# Reading the interface between a minibinder and a YchJ-like protein

The starting design is a helical minibinder of 90 residues that lies across helices, strands and loops of its target, a bacterial YchJ-like middle NTF2-like domain-containing protein. Nothing here is measured experimentally: structures and outcomes alike are computed predictions.

Target sequence: MSQCPCGSSRQLEQCCLPFIKGEQQPQTAEQLMRSRYSAYTLVEVDYLIDTVCADKKHEHTAEAIKQWAEASEWLALEIIECQGGGADDSEGTVEFMATYKEDGTPRHHHELAQFRKDDGQWKFFDGLPAKPRQIKRDEPKVGRNDPCSCGSGKKFKKCCGR

Starting binder: QELSDYEKAKKIMKKLYDKFKKIDDEIGEYIVSYISSHAYMRGDGGPVEYLKKVTDEEIIELFDLYDDEEDEENEKKKEEFIKLYREELQ

The two are predicted to dock like this:
Amino acid sequence: MSQCPCGSSRQLEQCCLPFIKGEQQPQTAEQLMRSRYSAYTLVEVDYLIDTVCADKKHEHTAEAIKQWAEASEWLALEIIECQGGGADDSEGTVEFMATYKEDGTPRHHHELAQFRKDDGQWKFFDGLPAKPRQIKRDEPKVGRNDPCSCGSGKKFKKCCGR
Amino acid sequence: QELSDYEKAKKIMKKLYDKFKKIDDEIGEYIVSYISSHAYMRGDGGPVEYLKKVTDEEIIELFDLYDDEEDEENEKKKEEFIKLYREELQ
């Protein structure tokens, strides 16, 4: 009945919690990403550290993660796009947006997250900036700096995305 | 005052947001949002040390992801963002 924080519409106990508890392993980069978001909402710091690629763990501090997770009111996760990261892949990316409140102010964490298998298990590798996007109902996704589809020769941001 | 490293970084980023907003609201919000949330989740030595390691080129790259127009106005904004960032992180 209660939904998983990751937005999958499944119960937490049937979605991300088995991964967080170590009872099951994520089979895709997307499953790992969703479980890491849920771990933030539950302040499961050990899971967040343990799911970072071994050679990148030194870039993460448990105390900072804990303080941010505890200080934030987590509102939503949106998975925007996945490339690779399937069960038979060894690498993949997940573009996502996490929305949270910081001292009552809505904030966004928009990231192109890179994932890799480390000893057969999906791990978070690193995050890159995600391109800002303009998404309208019934229209394809388009970047602000992309050529406008109307044929004007202008960038979207200077034409239809004004 | 015994502020955590996270709380120190949050104060820095709030001041930067207010200053960047005066230069360009949308680009400023994009840059600050990226830097702040990435500082909070990682950083060898904690979030404040992460903020100190952000380079001018990284700020320019974020700017260009939002608006890659190469004109005098954008060059001035890039210079102002970098200046304000360095002043706050001294």
């Amino acid at each position: 009945m209660s939904q998983c924080p990751c937005g999958s519409s499944r119960q937490l106990e049937q979605c991300c919690l088995p991964f967080i508890k170590g009872e099951q392993q994520p089979q895709t980069a997307e499953q790992l990403m969703r479980s890491r978001y849920s771990a933030y909402t539950l302040v499961e710091v050990d899971y967040l550290i343990d799911t970072v690629c071994a050679d990148k763990k030194h870039e993460h501090t448990a105390e900072a993660i804990k303080q941010w997770a505890e200080a934030s009111e987590w509102l939503a996760l949106e998975i925007i796009e996945c490339q690779g990261g399937g069960a038979d892949d060894s690498e993949g990316t997940v573009e996502f947006m996490a929305t949270y409140k910081e001292d009552g102010t809505p904030r966004h964490h928009h990231e192109l997250a890179q994932f890799r298998k480390d000893d057969g298990q999906w791990k978070f590798f690193d995050g890159l900036p995600a391109k800002p996007r303009q998404i309208k109902r019934d229209e394809p996704k388009v970047g602000r700096n992309d050529p406008c589809s109307c044929g004007s020769g202008k960038k979207f941001k200077k034409c239809c995305g004004r | 005052q015994e502020l955590s490293d996270y709380e120190k970084a949050k104060k820095i980023m709030k001041k930067l947001y207010d200053k960047f907003k005066k230069i360009d609201d949308e680009i400023g919000e994009y840059i600050v949002s990226y830097i702040s949330s990435h500082a909070y989740m990682r950083g060898d030595g904690g979030p404040v040390e992460y903020l100190k390691k952000v380079t001018d080129e990284e700020i320019i790259e974020l700017f260009d992801l939002y608006d890659d127009e190469e004109d005098e106005e954008n060059e001035k904004k890039k210079e102002e963002f970098i200046k304000l960032y360095r002043e706050e992180l001294q």

The binder's second helix runs through the site, setting Ser37, Tyr40 and Met41 against target Trp68, and Tyr30 and Tyr34 along target Leu128 to Pro132. From its first helix, Tyr6 also reaches target Trp68. Its fourth helix meets target Pro129 and Pro132, and the acidic loop that follows pairs with target Lys155 and Lys157.

Each variant carries mutations in the binder and is compared with the design it is made from, the best so far, called the incumbent.

## The second helix and the loop beyond it

The first variant changes aspartate 44 to glycine and is superior by the score. In the binder loop after the second helix, Asp44 only grazes target His58 and Glu59. Gly44 makes backbone hydrogen bonds to the target's Glu59 backbone and to its Thr61, which binder Gly43 now also engages, although binder Met41 leaves target Trp68. Glycine permits backbone angles that other residues resist, which probably lets the loop settle closer. This variant becomes the incumbent.

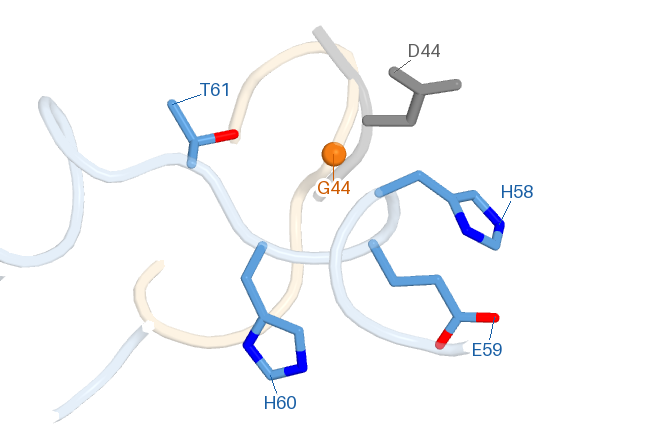
Aspartate 44 to glycine, with the old side chain in gray, the new residue in orange and target His58, Glu59, His60 and Thr61 in blue. Only one of the repeated predictions is pictured each time, with dashes for its possible hydrogen bonds; a bond that most other predictions lack is treated as absent in the text.

Combining serine 4 to threonine, serine 37 to proline and tyrosine 40 to phenylalanine gives an inferior score. The binder adopts a different pose. Its Thr4 lacks serine's hydrogen bond to target Gln67, and its Pro37 gives up target Trp68 and His109, while its Phe40 rests against both and against the target's own Tyr40. Proline may disturb the second helix, but its effect is not isolated.

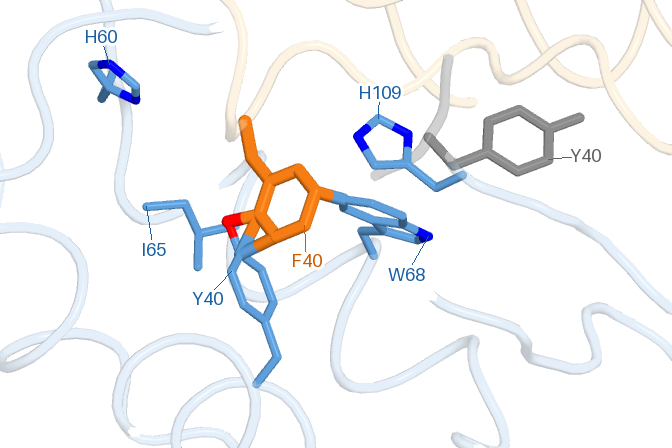
Tyrosine 40 to phenylalanine near target Tyr40, Trp68 and His109, with the old binder laid onto the new pose.

With methionine 41 to valine, glycine 46 to valine and tyrosine 66 to histidine, the design is far inferior by the score. Binder Val41 touches target Trp68 but lacks methionine's backbone hydrogen bond to target His60. In the binder's loop, Val46 has no lasting contact and Gly43 loses its bond to target Thr61. Binder His66 stays on target Pro132. Valine, branched close to the backbone, may fit poorly around this turn.

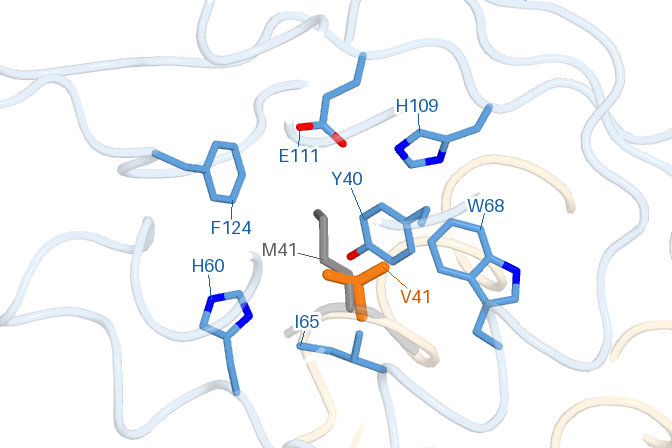
Methionine 41 to valine among target His60, Trp68 and Phe124.

Tyrosine 30 to glutamate, tyrosine 40 to leucine and leucine 51 to asparagine together prove far inferior by the score. The pose shifts. Binder Glu30 hydrogen-bonds to target His108, abandoning the target's Ala130 backbone and Pro132, and binder Leu40 and Ser37 lose target Trp68. Binder position 51, in the third helix, has no stable contact either way. Losing the aromatic rings is a plausible cause, though a polar Asn51 could also unsettle the fold.

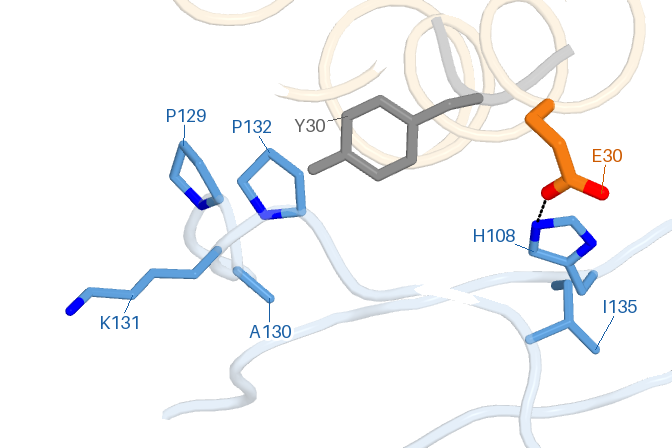
Tyrosine 30 to glutamate beside target His108, Ala130 and Pro132.

## The fourth helix and the acidic loop

Changing aspartate 64 to glutamate leaves the score about level. Neither residue steadily engages the target from this spot in the fourth helix, and the charge is unchanged. The incumbent keeps aspartate.

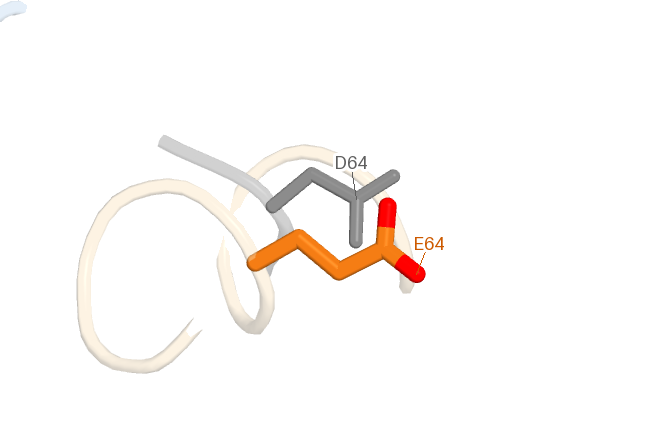
Aspartate 64 to glutamate, with no target residue near enough to draw.

Aspartate 67 to glutamate is comparable to the incumbent by the score. The incumbent's Asp67 has no persistent partner, whereas the longer Glu67 forms salt bridges with target Arg144 and Lys157, and binder Glu69 gains one with target Lys158. Water competes for charged groups, which may explain why the new pairs bring no advantage. The mutation is not kept.

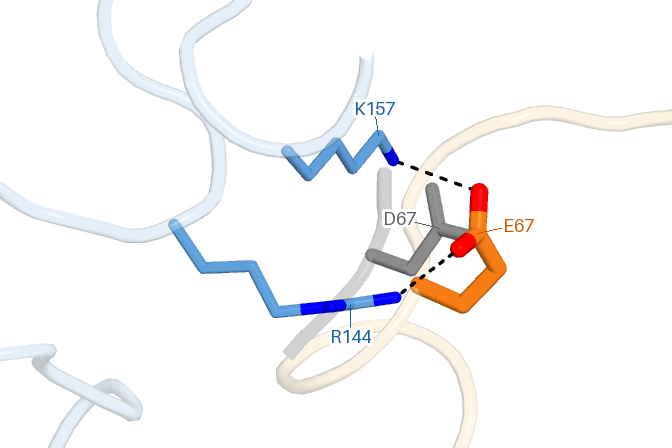
Aspartate 67 to glutamate with target Arg144 and Lys157.

## Around target Trp68 and the neighboring strands

The score hardly moves on mutating methionine 41 to glutamate. Binder Glu41 keeps the backbone hydrogen bond to target His60 and adds packing there, a salt bridge with target Arg36 and a hydrogen bond to target Tyr40. It also approaches the negative target Glu111, and repulsion may cancel the gains. Methionine stays.

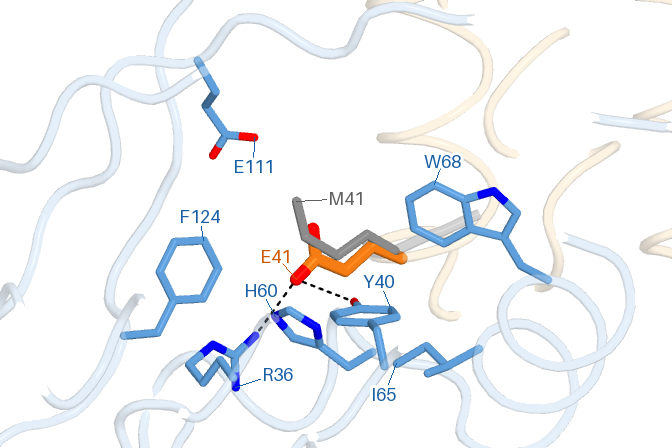
Methionine 41 to glutamate among target Arg36, Tyr40, His60 and Glu111.

A variant with tyrosine 17 to phenylalanine, serine 37 to leucine and glycine 45 to alanine is far inferior by the score. Binder Leu37 still lies against target Trp68 and His109 but has no hydroxyl to bond with the histidine. Binder Phe17 loses a faint contact with target Arg107. Binder Ala45 brushes target Thr61 as glycine does, yet nearby binder Gly43 and Pro47 release target Thr61 and Ala64, respectively. Either the helix or the loop changes could be responsible.

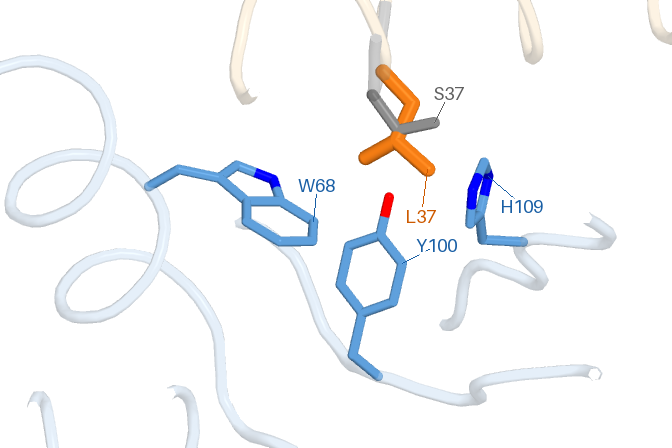
Serine 37 to leucine beside target Trp68, Tyr100 and His109.

A variant with serine 4 to threonine, valine 32 to alanine and serine 33 to asparagine is far superior by the score. Near the binder's N terminus, Thr4 preserves the hydrogen bond to target Gln67 and, with an extra methyl group, also packs against it. In the second helix, binder Asn33 rests on target His108, which serine scarcely reaches, while binder position 32 remains without steady contact. Closer packing may explain the gain, but no single mutation can be credited. All three pass into the new incumbent.

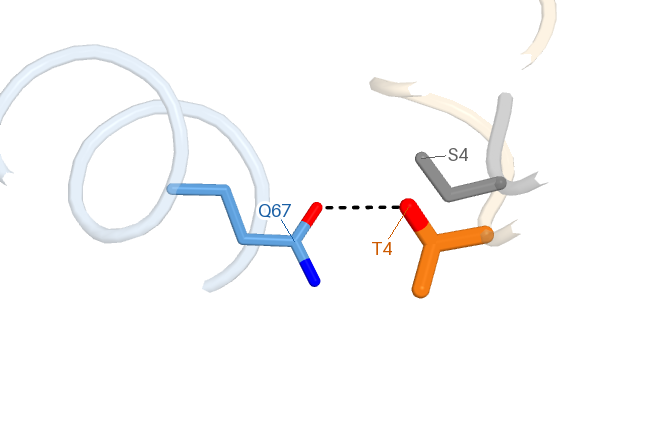
Serine 4 to threonine next to target Gln67.

Mutating tyrosine 6 to glutamate, methionine 41 to glutamate and tyrosine 66 to asparagine yields a far inferior score. Binder Glu6 keeps target Gln67 but loses target Trp68 and Ala71, and brings a like charge near target Glu102. Binder Glu41 again approaches target Glu111, and binder Asn66 holds target Pro132 but loses target Arg144. Since Glu41 alone is about neutral in the earlier incumbent, suspicion falls mainly on the tyrosine replacements.

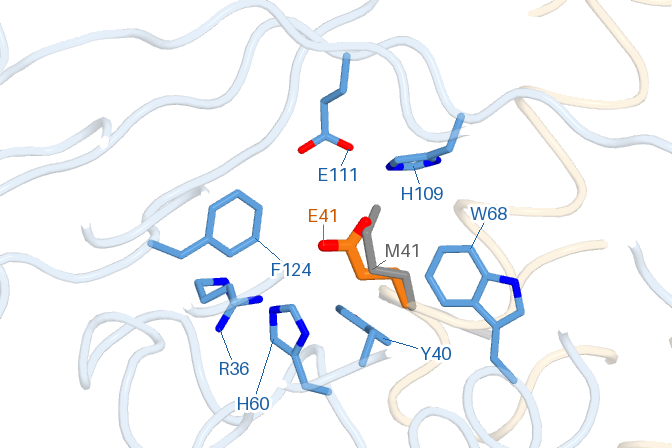
Methionine 41 to glutamate among target Trp68, His109, Glu111 and Phe124.

## The first helix opposite target Arg107

Tyrosine 17 to aspartate is inferior by the score. In this incumbent, binder Tyr17 lies against target Arg107. Aspartate substitutes a salt bridge, and binder Asn33 slips off target His108. Charge pairing apparently does not repay the lost packing.

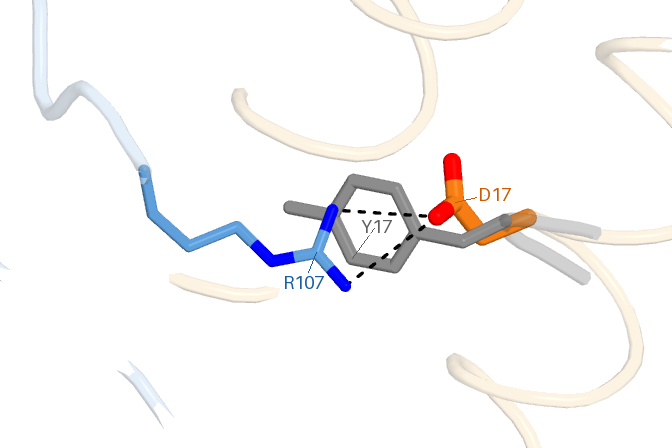
Tyrosine 17 to aspartate beside target Arg107.

Tyrosine 17 to histidine roughly ties with the incumbent on the score. Binder His17 retains the packing on target Arg107 and adds a hydrogen bond. Set beside aspartate, this suggests that a ring in contact with the arginine matters more than an opposite charge. Tyrosine is retained.

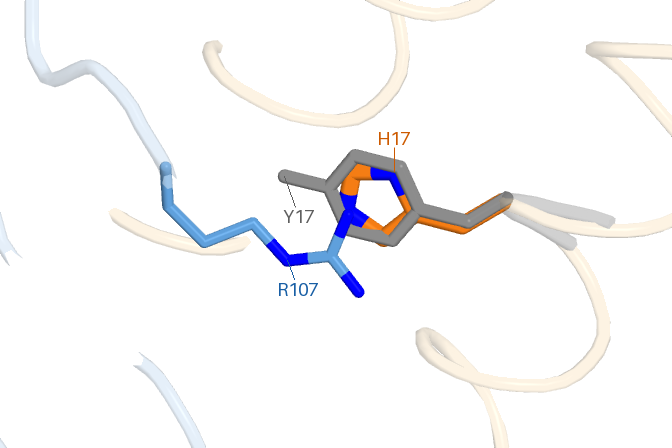
Tyrosine 17 to histidine beside target Arg107.

## Along target Pro129 to Pro132

The variant taking tyrosine 34 to aspartate comes out inferior by the score. Both binder residues touch target Pro129, but binder Asn33, next door in the second helix, loses target His108. A small charged group is probably a poorer partner for proline's nonpolar ring than an aromatic face.

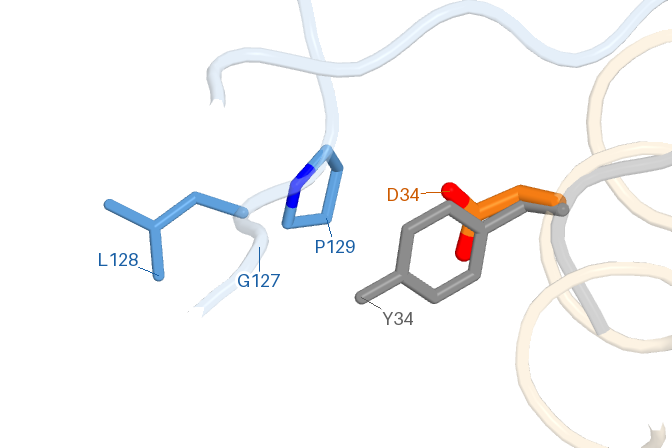
Tyrosine 34 to aspartate near target Gly127, Leu128 and Pro129.

Changing tyrosine 30 to threonine makes the design inferior by the score. Binder Tyr30 hydrogen-bonds to the target's Ala130 backbone and leans on its Pro132. Threonine does neither, presumably for lack of reach, and binder Asn33 again leaves target His108.

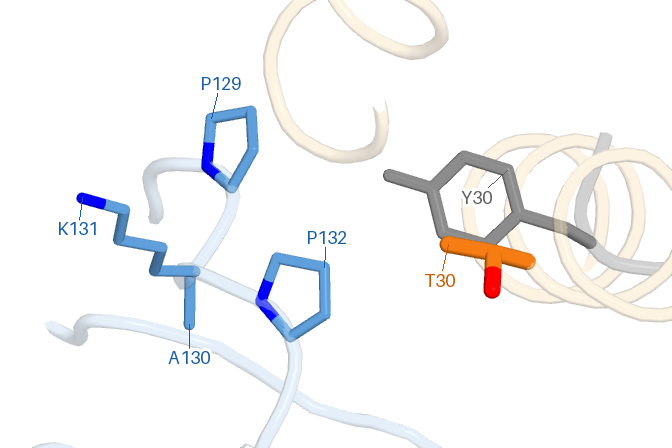
Tyrosine 30 to threonine near target Ala130 and Pro132.

## The target helix around Gln67

Tyrosine 6 to arginine, asparagine 33 to lysine and leucine 65 to glutamate are jointly far inferior by the score. In the incumbent, Tyr6 covers target Gln67, Trp68 and Ala71, its Asn33 meets target His108, and its Leu65 lies on target Pro129 and Lys131. All three packing positions become charged, but the variant cannot be placed reliably on the target, so no new contacts can explain the result.

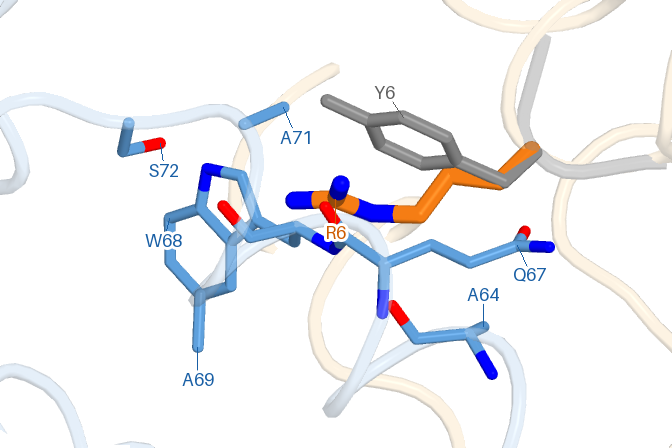
Tyrosine 6 to arginine near target Gln67, Trp68 and Ala71, with the variant laid onto the earlier design's pose.

Joining tyrosine 30 to asparagine, glycine 44 to serine and proline 47 to tryptophan produces a far inferior score. Binder Asn30 trades tyrosine's contacts for a hydrogen bond to target His108, and binder Ser44 forfeits the backbone bonds to target Glu59 and Thr61. Binder Trp47 extends from target Ala64 to Gln67, which binder Thr4 loses. The earlier single mutations at binder positions 30 and 44 suggest that both contribute, while tryptophan's share is unknown.

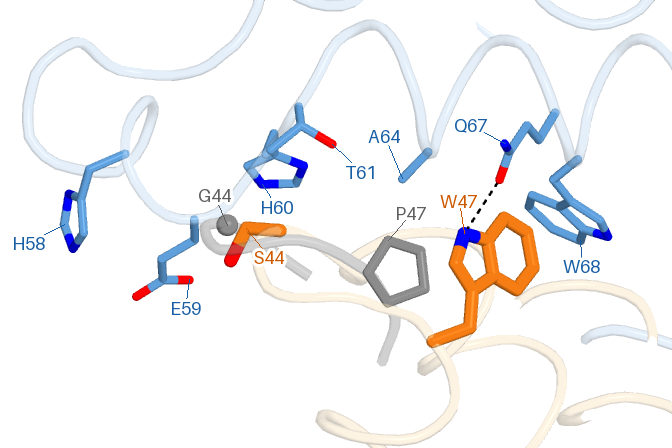
Glycine 44 to serine and proline 47 to tryptophan near target Glu59, Thr61, Ala64 and Gln67.

## The whole interface

The best design overall carries serine 4 to threonine, valine 32 to alanine, serine 33 to asparagine and aspartate 44 to glycine. It is far superior to the start by the score, and its interface is confidently predicted.

Final binder: QELTDYEKAKKIMKKLYDKFKKIDDEIGEYIANYISSHAYMRGGGGPVEYLKKVTDEEIIELFDLYDDEEDEENEKKKEEFIKLYREELQ

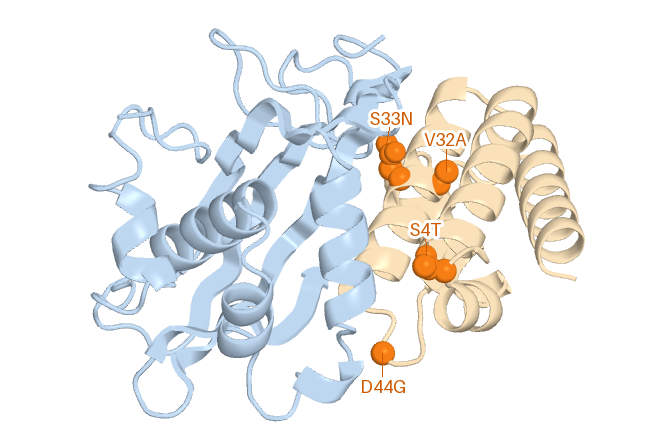
The final complex, with the target pale blue, the binder pale orange and side chains that differ from the start as orange spheres.

The predictions favor binder tyrosines at 30 and 34 against the target's proline-containing loop, tyrosine or histidine at 17 against target Arg107, and glycine at 44 for backbone bonding to target Glu59 and Thr61. On the less direct evidence of combined mutations, they favor binder Tyr6, Tyr40 and a small, hydrogen-bonding Ser37 around target Trp68, bulky binder Leu65 and Tyr66 on the target prolines, and binder Thr4, Ala32 and Asn33 as a set.

They disfavor trading packed rings for short or charged side chains, and possibly putting proline in the second helix or larger residues in the glycine loop. Extra salt bridges from binder positions 41 and 67 bring no clear gain in predicted binding.